The target was a carrier domain-containing protein from Chitinophaga.

Target sequence: MEQLFTILAKYAYADGPTKEITLESPINTLGIDSLKFLLLLIDLEASGLMRPLQPGVLSDIKTVGDLANLCKKEDKK

Starting antibody Fv, numbered sequentially along each chain: VH: EVQLVESGGGLVKPGGSLRLSCAASGFKLKYYNMHWVRQAPGKGLEWVSSISAHRGDTYYADSVKGRFTISRDNSGNSLFLQMNSLRVEDTAVYYCAREVYRIIGGELHPSLENWGQGTLVTVSS VL: QSVLTQTPSASGTPGQRVTISCSGSRSSLGGLTLYWFQQFPGAAPQLLIYRNDRRASGVPARFSGSKSDTSASLAISGLRSEDEAHYYCAAREDGSLYYVFGGGTKVTVL

This is the structural model for those sequences.
């Protein structure tokens, strides 16, 4: 969760005041436009947090929680 | 309004047990990292334990590992600290605290924004 | 692991500037986020400064924080009698949900 939020913060800052973030947060309230969102997904994949996405999945992503559901879970050993 | 209210403190003999509660209101507890922080009388603050948002992963200071268990009841919106095998050095005021993530300058910043008023645990023979 | 060291006390008269320092047991604070908490007698700690230098909501502008590679500082300008309290620095490691607190500094207003 914190890794996802850390990467997300890089794209959400652009013009906004200090913002609280949780998994309930709608992505559109974080100041992330379509270009930033695409860059975010590329960054999440490159960092290893997210599997390569199928094209149809993008329209189903509304909240930070929706992104988290697409990220790899780290199993406790 | 965000509020945290601790309860369950009291006097207990060494080797005994207590269960602390922290009732949360004004927010859903499961969405935040939650912490227990203690302060021995006349001493500074010491982090004790935390539970992560959603997944509920638990973390403990070395001084309490194996003796204390943090847990939560998301439907009851309450945080707990089960304290077993209590020692005199566990005597302290115990605070629960809410950690909030904020985005500032393109960076993520957690902070302990909200604290309860604390509950006193005294371990004495 | 890391220990944060604070001087145990500081004092000033009303209107003066008081500076409180916080240093790690290691020589560097790099990569850590520093916090300051204010605690009045008999009360819970309150967040004063986060992200090294950001004031929490409702904190007066006379409080300011700073961080270097080796230390962190809290400054109280225009000291008031109501500023008499204990002040704690804290640091957090990313991803661990673990906080380290300093020993505290008692500020006395003379």
């Amino acid at each position: 969760m914190e890794q996802l939020f850390t990467i997300l913060a890089k794209y959400a800052y652009a013009d906004g005041p200090t913002k609280e973030i949780t998994l309930e947060s709608p992505i559109n309230t974080l100041g992330i436009d379509s270009l930033k969102f695409l860059l975010l997904l590329i960054d999440l994949e490159a960092s290893g947090l997210m599997r390569p996405l199928q094209p149809g999945v993008l329209s189903d992503i509304k909240t930070v929680g929706d992104l988290a559901n697409l990220c790899k879970k780290e199993d406790k050993k | 309004e965000v509020q945290l209210v601790e309860s369950g403190g009291g006097l207990v003999k060494p080797g005994g047990s207590l269960r602390l509660s922290c009732a949360a209101s004004g927010f859903k507890l499961k969405y935040y990292n939650m912490h227990w922080v203690r302060q021995a009388p006349g001493k500074g603050l010491e982090w004790v334990s935390s539970i992560s948002a959603h997944r509920g992963d638990t973390y403990y200071a070395d001084s309490v590992k194996g003796r204390f268990t943090i847990s939560r009841d998301n439907s009851g919106n309450s945080l707990f600290l089960q304290m077993n095998s209590l020692r005199v050095e566990d005597t302290a005021v115990y605070y629960c605290a809410r950690e909030v993530y904020r985005i500032i300058g393109g960076e993520l910043h957690p902070s302990l924004e909200n604290w309860g008023q604390g509950t006193l645990v005294t371990v004495s023979s | 692991q890391s220990v944060l060291t604070q001087t145990p006390s500081a004092s000033g008269t009303p209107g003066q500037r008081v500076t409180i320092s916080c240093s790690g047991s290691r020589s560097s604070l790099g990569g850590l986020t520093l916090y300051w908490f204010q605690q009045f007698p008999g009360a819970a700690p309150q967040l004063l400064i986060y992200r090294n230098d950001r004031r929490a909501s409702g904190v007066p502008a006379r409080f300011s924080g700073s961080k270097s590679d080796t230390s962190a500082s809290l400054a109280i300008s225009g000291l008031r009698s109501e500023d008499e309290a204990h002040y704690y620095c804290a640091a957090r490691e990313d991803g661990s949900l673990y906080y380290v607190f300093g020993g505290g500094t008692k500020v006395t207003v003379l």

Every structure and every effect on binding here was a computational prediction, not a measurement.

Heavy Arg102 to Thr and light Gly95 to Leu, placed in the starting design, were predicted to shift binding unfavorably. Arginine had lain against the target's Thr18, Lys19 and Glu20, while the shorter threonine reached only Lys19. Leucine kept the backbone hydrogen bond to the target's Glu2 and added packing, but heavy Glu99 now sat near that same negative charge.

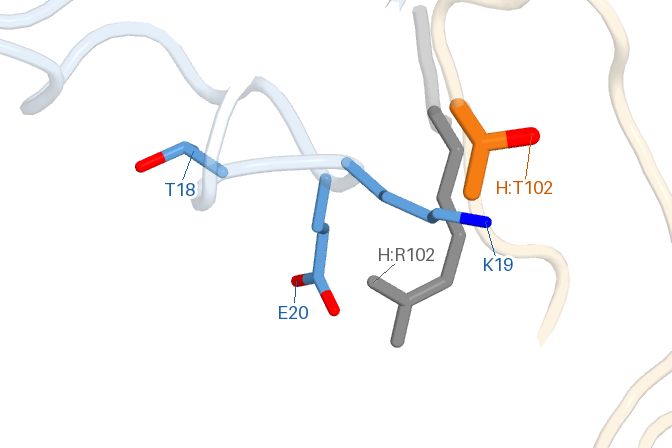
Heavy Arg102 to Thr beside target Thr18, Lys19 and Glu20, with the old side chain gray, the new one orange and the target's residues blue. These views use one predicted model apiece and draw its polar contacts as dashes; a bond that most other predictions lack is treated as absent in the text.

Under heavy Tyr31 to His and heavy Gly105 to Phe, the modelled interface became neither stronger nor weaker. Histidine, another polar ring, reproduced tyrosine's packing and hydrogen bond with the target's Glu24, and neither residue at heavy 105 made steady contact. The starting design remained the current lead.

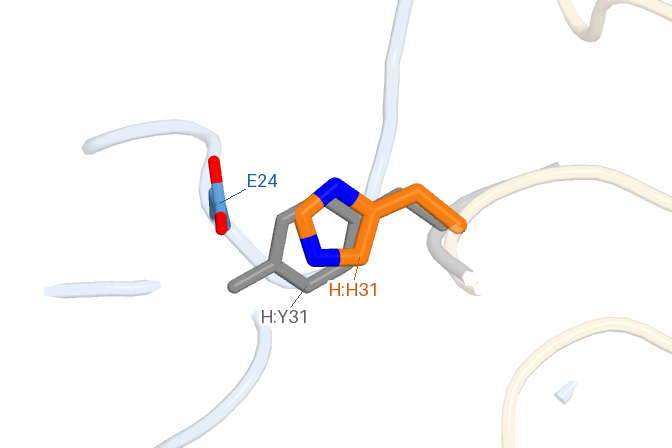
Heavy Tyr31 to His beside target Glu24.

Once heavy Tyr32 to Trp and heavy Gly105 to Leu were made, the predicted interaction was badly undermined. Tyrosine had hydrogen-bonded to the target's Glu20 and rested against it and Thr22. Tryptophan may have been too bulky there, though the variant could not be placed reliably enough to tell.

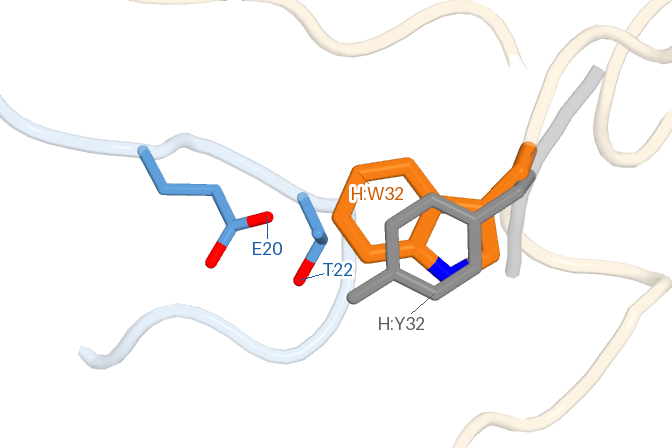
Heavy Tyr32 to Trp beside target Glu20 and Thr22.

After heavy Tyr31 to Met and heavy Tyr101 to Asp, the antibody was expected to hold on far more loosely, with no dependable binding position. Heavy Tyr101, in CDR-H3, had packed against the target's Glu2 and Phe5 and hydrogen-bonded to Glu2. Aspartate plausibly traded that for charge repulsion, while methionine could not replace heavy Tyr31's hydrogen bond.

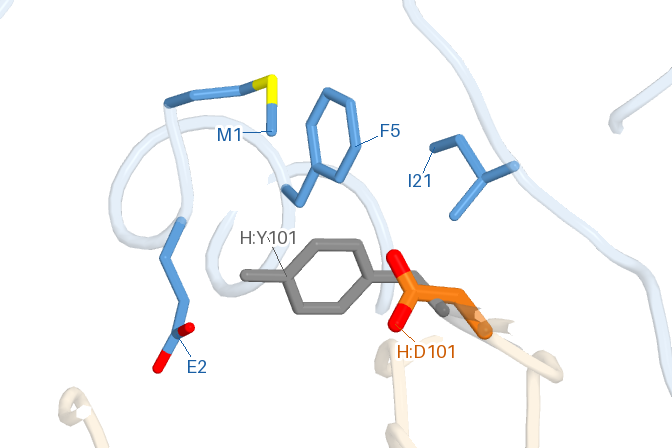
Heavy Tyr101 to Asp, laid onto the earlier design's pose, with target Met1, Glu2, Phe5 and Ile21.

Heavy Tyr32 to His with heavy Glu99 to Gln shifted predicted binding favorably, and this variant became the current lead. Histidine stayed against the target's Thr22 but let go of Glu20. Glutamine only grazed the target's Glu2, so any benefit from it probably came from removing a nearby negative charge. Elsewhere, heavy His54 gained a hydrogen bond to the target's Asn69, while heavy Tyr31 lost its bond to Glu24.

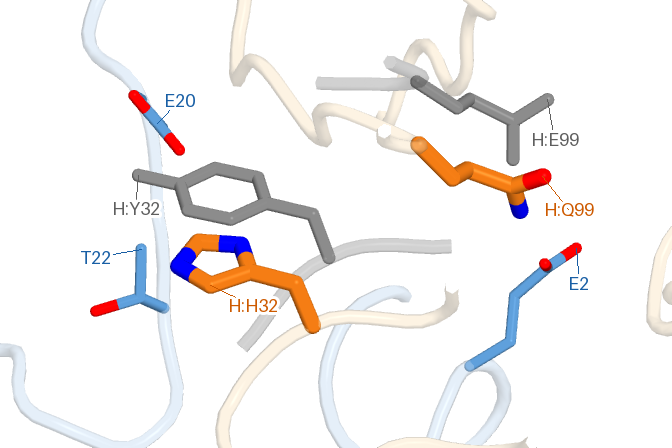
Heavy Tyr32 to His and Glu99 to Gln with target Glu2, Glu20 and Thr22.

With heavy Tyr101 to Trp and heavy Ile104 to Pro, the computed interface became much weaker. Tryptophan kept the target's Phe5 and Glu2 in reach but lost packing with Met1 and the hydrogen bond to Glu2. Proline still touched the target's Thr18, though it may have strained the loop.

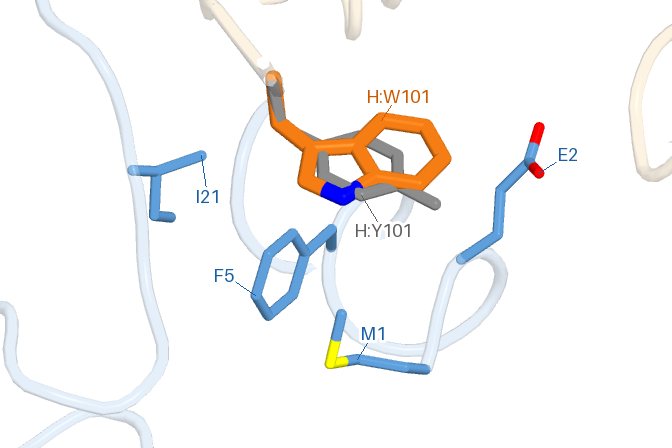
Heavy Tyr101 to Trp with target Met1, Glu2, Phe5 and Ile21.

Heavy Arg98 to Ala and heavy Tyr101 to Leu severely undermined the predicted interaction. Alanine gave up a salt bridge with the target's Glu20. Leucine retained the packing against the target's Phe5 and the backbone hydrogen bond to Ile21, but no longer reached Met1 or Glu2.

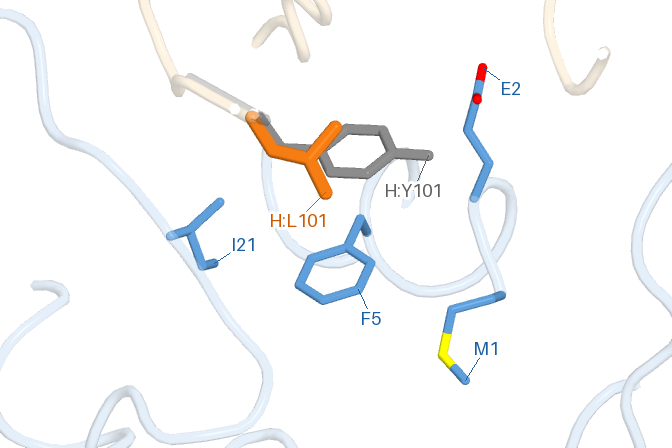
Heavy Tyr101 to Leu with target Met1, Glu2, Phe5 and Ile21.

After heavy Lys28 to Arg and heavy Asn33 to Asp, the antibody was predicted to hold on more tightly, and both mutations joined the current lead. The contacts did not explain why. Arginine made the same salt bridge with the target's Glu24 as lysine had, and aspartate, like asparagine, only brushed Met1. Heavy Tyr101 even lost its hydrogen bond to the target's Glu2, suggesting that bond was dispensable.

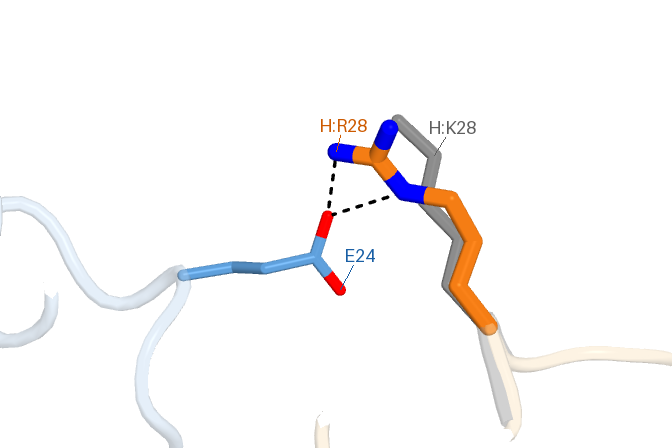
Heavy Lys28 to Arg beside target Glu24.

Heavy Arg102 to Gly and heavy Ile104 to Thr left predicted binding about where it was, so neither was kept. Glycine gave up arginine's packing against the target's Lys19, while threonine rested on Thr18 as isoleucine had. A long side chain at heavy 102 seemed unnecessary in this pairing.

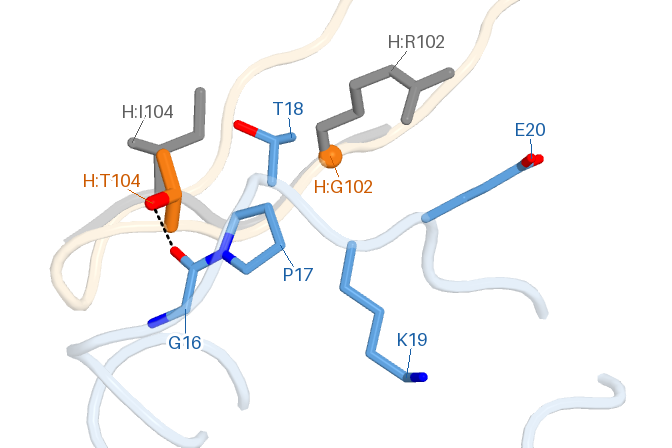
Heavy Arg102 to Gly and Ile104 to Thr along target Gly16 to Glu20.

Under heavy Tyr101 to Asp and heavy Arg102 to His, the modelled interface became far weaker, and no trustworthy arrangement emerged. Both variants carrying heavy Asp101 had now behaved this way, consistent with a small acid being ill-suited to the target's Phe5 and Glu2.

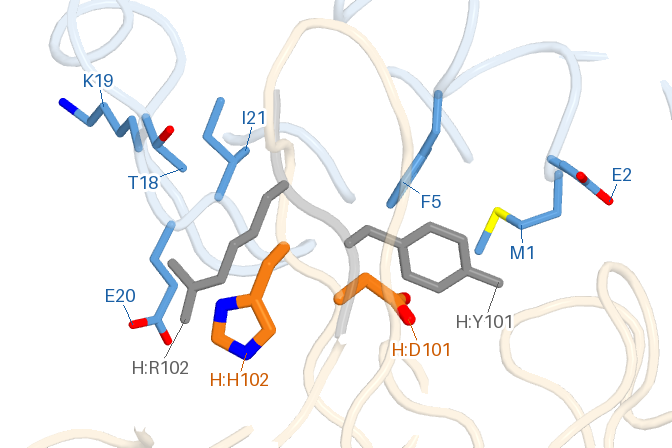
Heavy Tyr101 to Asp and Arg102 to His with target Met1, Glu2, Phe5 and Thr18 to Ile21.

Once heavy Tyr101 to Ser and light Arg92 to Leu were made, the predicted interaction deteriorated sharply and its geometry became uncertain. Serine lacked the ring that had covered the target's Met1, Glu2 and Phe5, and leucine could not replace arginine's salt bridge to Glu2. Either loss could have been responsible.

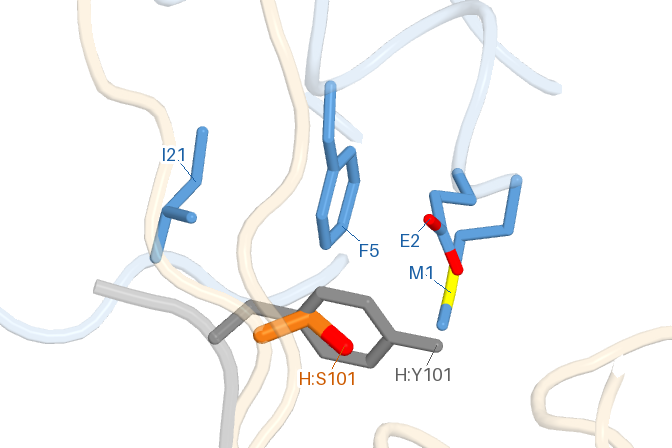
Heavy Tyr101 to Ser, laid onto the earlier design's pose, with target Met1, Glu2, Phe5 and Ile21.

After heavy Arg28 to Leu and heavy Tyr101 to Leu, the expected grip was much looser than the current lead's. The salt bridge to the target's Glu24 dwindled to a glancing touch. Heavy Leu101 again reached the target's Phe5 but missed Met1 and Glu2, and heavy Ala53 also came away from Met1.

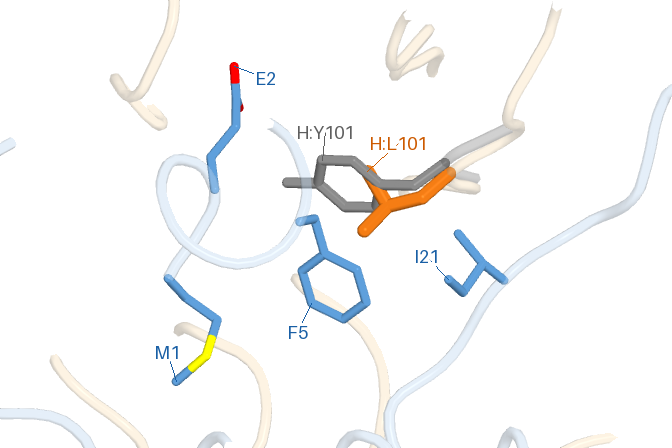
Heavy Tyr101 to Leu beside target Met1, Glu2, Phe5 and Ile21.

Heavy Val100 to Asn with heavy Tyr101 to Arg was predicted to set binding back a long way. Asparagine lay against the target's Glu20 as valine had. Arginine, despite its complementary charge, formed no salt bridge with the target's Glu2 and lost the packing there and at Met1. Shape seemed to matter more than charge at heavy 101.

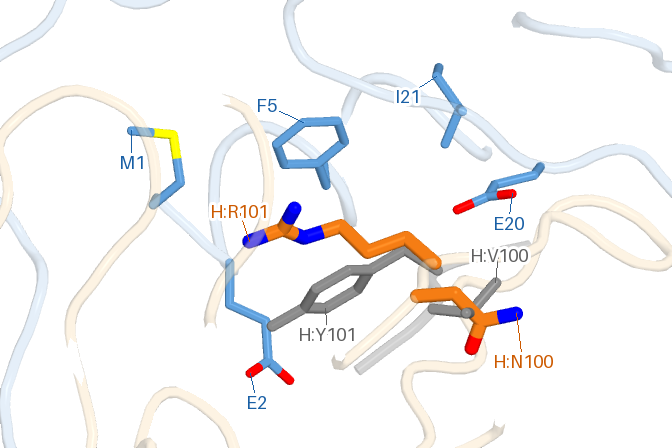
Heavy Tyr101 to Arg and Val100 to Asn with target Met1, Glu2, Phe5, Glu20 and Ile21.

Under heavy Arg55 to Gln and heavy Ile104 to Thr, the computed interface became stronger, making this variant the current lead. Arginine had pressed its positive charge against the target's Lys73, and neutral glutamine likely relieved the repulsion. Heavy Asp57 gained a salt bridge to that lysine, and light Glu93 gained one to the target's Lys77. Threonine added a hydrogen bond to the target's Thr18, although it had brought no gain when paired with heavy Gly102.

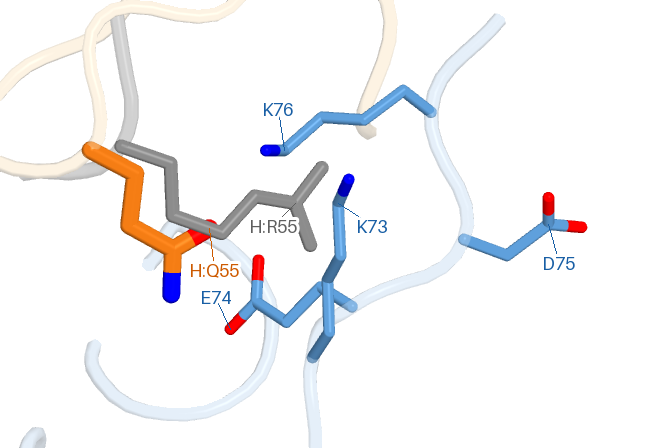
Heavy Arg55 to Gln with target Lys73, Glu74, Asp75 and Lys76.

Once heavy Arg102 to Ile and heavy Pro110 to Ile were made, the predicted interaction was undermined. Arginine had spanned the target's Thr18, Lys19 and Glu20, whereas isoleucine touched only Thr18. Heavy Ile110 packed more closely against the target's Glu2, but a greasy group offered that charge little. Since glycine had been tolerated at heavy 102, lost reach was probably not the whole explanation.

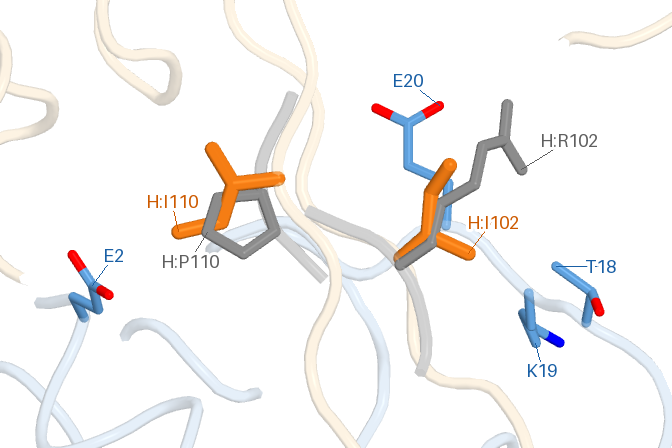
Heavy Arg102 to Ile and Pro110 to Ile with target Glu2, Thr18, Lys19 and Glu20.

After heavy Tyr59 to Leu and heavy Tyr101 to Leu, the antibody was expected to hold on more loosely. Heavy Leu59 lost the ring's contact with the target's Lys76, and heavy Leu101 once more kept Phe5 while giving up Met1 and Glu2. Leucine appeared too short to stand in for either tyrosine.

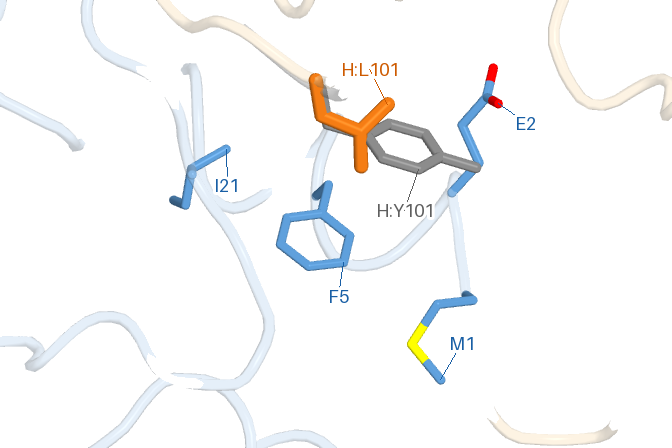
Heavy Tyr101 to Leu near target Met1, Glu2, Phe5 and Ile21.

Heavy Arg28 to Gln and heavy Ile103 to Pro shifted predicted binding very unfavorably, leaving no credible placement on the target. Isoleucine had nestled against the target's Ala9 and Ile21 and made a backbone hydrogen bond with Lys19. Proline, lacking a backbone NH, may have broken that pairing, while glutamine removed the charge facing the target's Glu24.

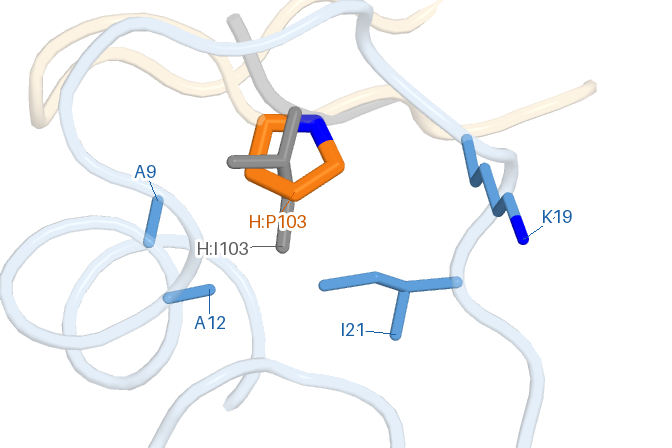
Heavy Ile103 to Pro with target Ala9, Ala12, Lys19 and Ile21.

With heavy Arg28 to Lys and heavy Ser52 to Gly, the modelled interface was about as strong as before, and the current lead stayed. Lysine preserved the salt bridge to the target's Glu24, and serine had only skimmed Lys76. Heavy Asp57 lost its bridge to the target's Lys73 at no evident cost.

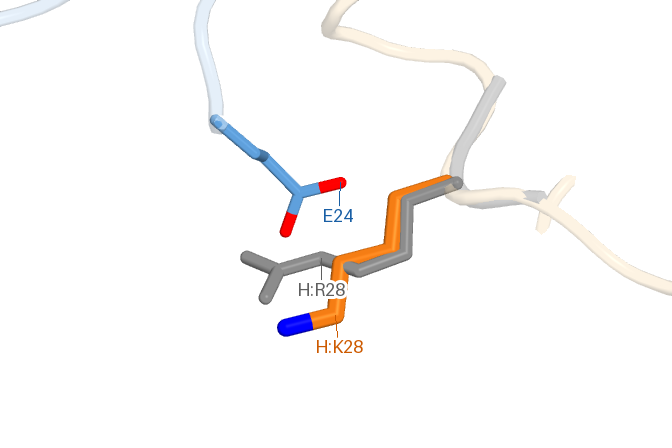
Heavy Arg28 to Lys beside target Glu24.

The best design overall carried six heavy-chain mutations: Lys28 to Arg, Tyr32 to His, Asn33 to Asp, Arg55 to Gln, Glu99 to Gln and Ile104 to Thr. It was predicted to bind far better than the start, with a confidently modelled interface.

Its sequence: VH: EVQLVESGGGLVKPGGSLRLSCAASGFRLKYHDMHWVRQAPGKGLEWVSSISAHQGDTYYADSVKGRFTISRDNSGNSLFLQMNSLRVEDTAVYYCARQVYRITGGELHPSLENWGQGTLVTVSS VL: QSVLTQTPSASGTPGQRVTISCSGSRSSLGGLTLYWFQQFPGAAPQLLIYRNDRRASGVPARFSGSKSDTSASLAISGLRSEDEAHYYCAAREDGSLYYVFGGGTKVTVL

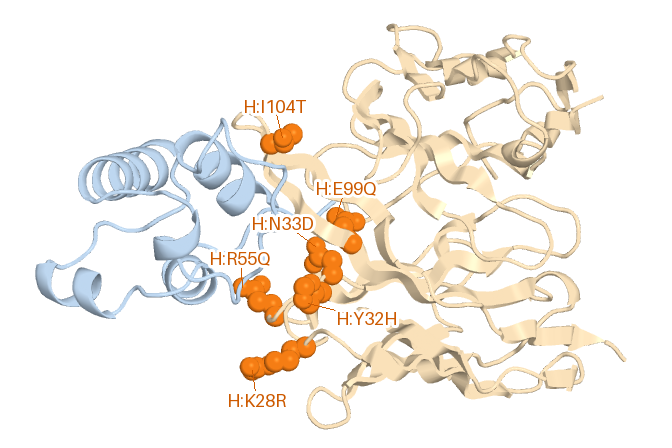
The whole final complex, with the target pale blue, the antibody pale orange and the side chains that differ from the start as orange spheres.

Mutations always came in pairs, so individual preferences were inferences. Above all, the predictions favored tyrosine at heavy 101, covering the target's Met1, Glu2 and Phe5: every variant that replaced it fell behind. They also favored an intact CDR-H3 backbone, with heavy 101 and 103 hydrogen-bonded to the target's Ile21 and Lys19, and hydrophobic heavy Ile103 and Leu108 against the neighboring helix. A modest ring suited heavy 32, and a small hydroxyl side chain fitted at heavy 104.

Around that core, the predictions favored matching charges. Positive side chains at heavy 28, heavy 98 and light 92 met the target's Glu24, Glu20 and Glu2, while acidic heavy Asp57 and light Glu93 met its Lys73, Lys76 and Lys77. Neutral glutamine suited heavy 55 and 99, where like charges had faced each other. The things to avoid were such repulsions, lost salt bridges to the target's glutamates, tryptophan at heavy 32 and proline at heavy 103 or 104.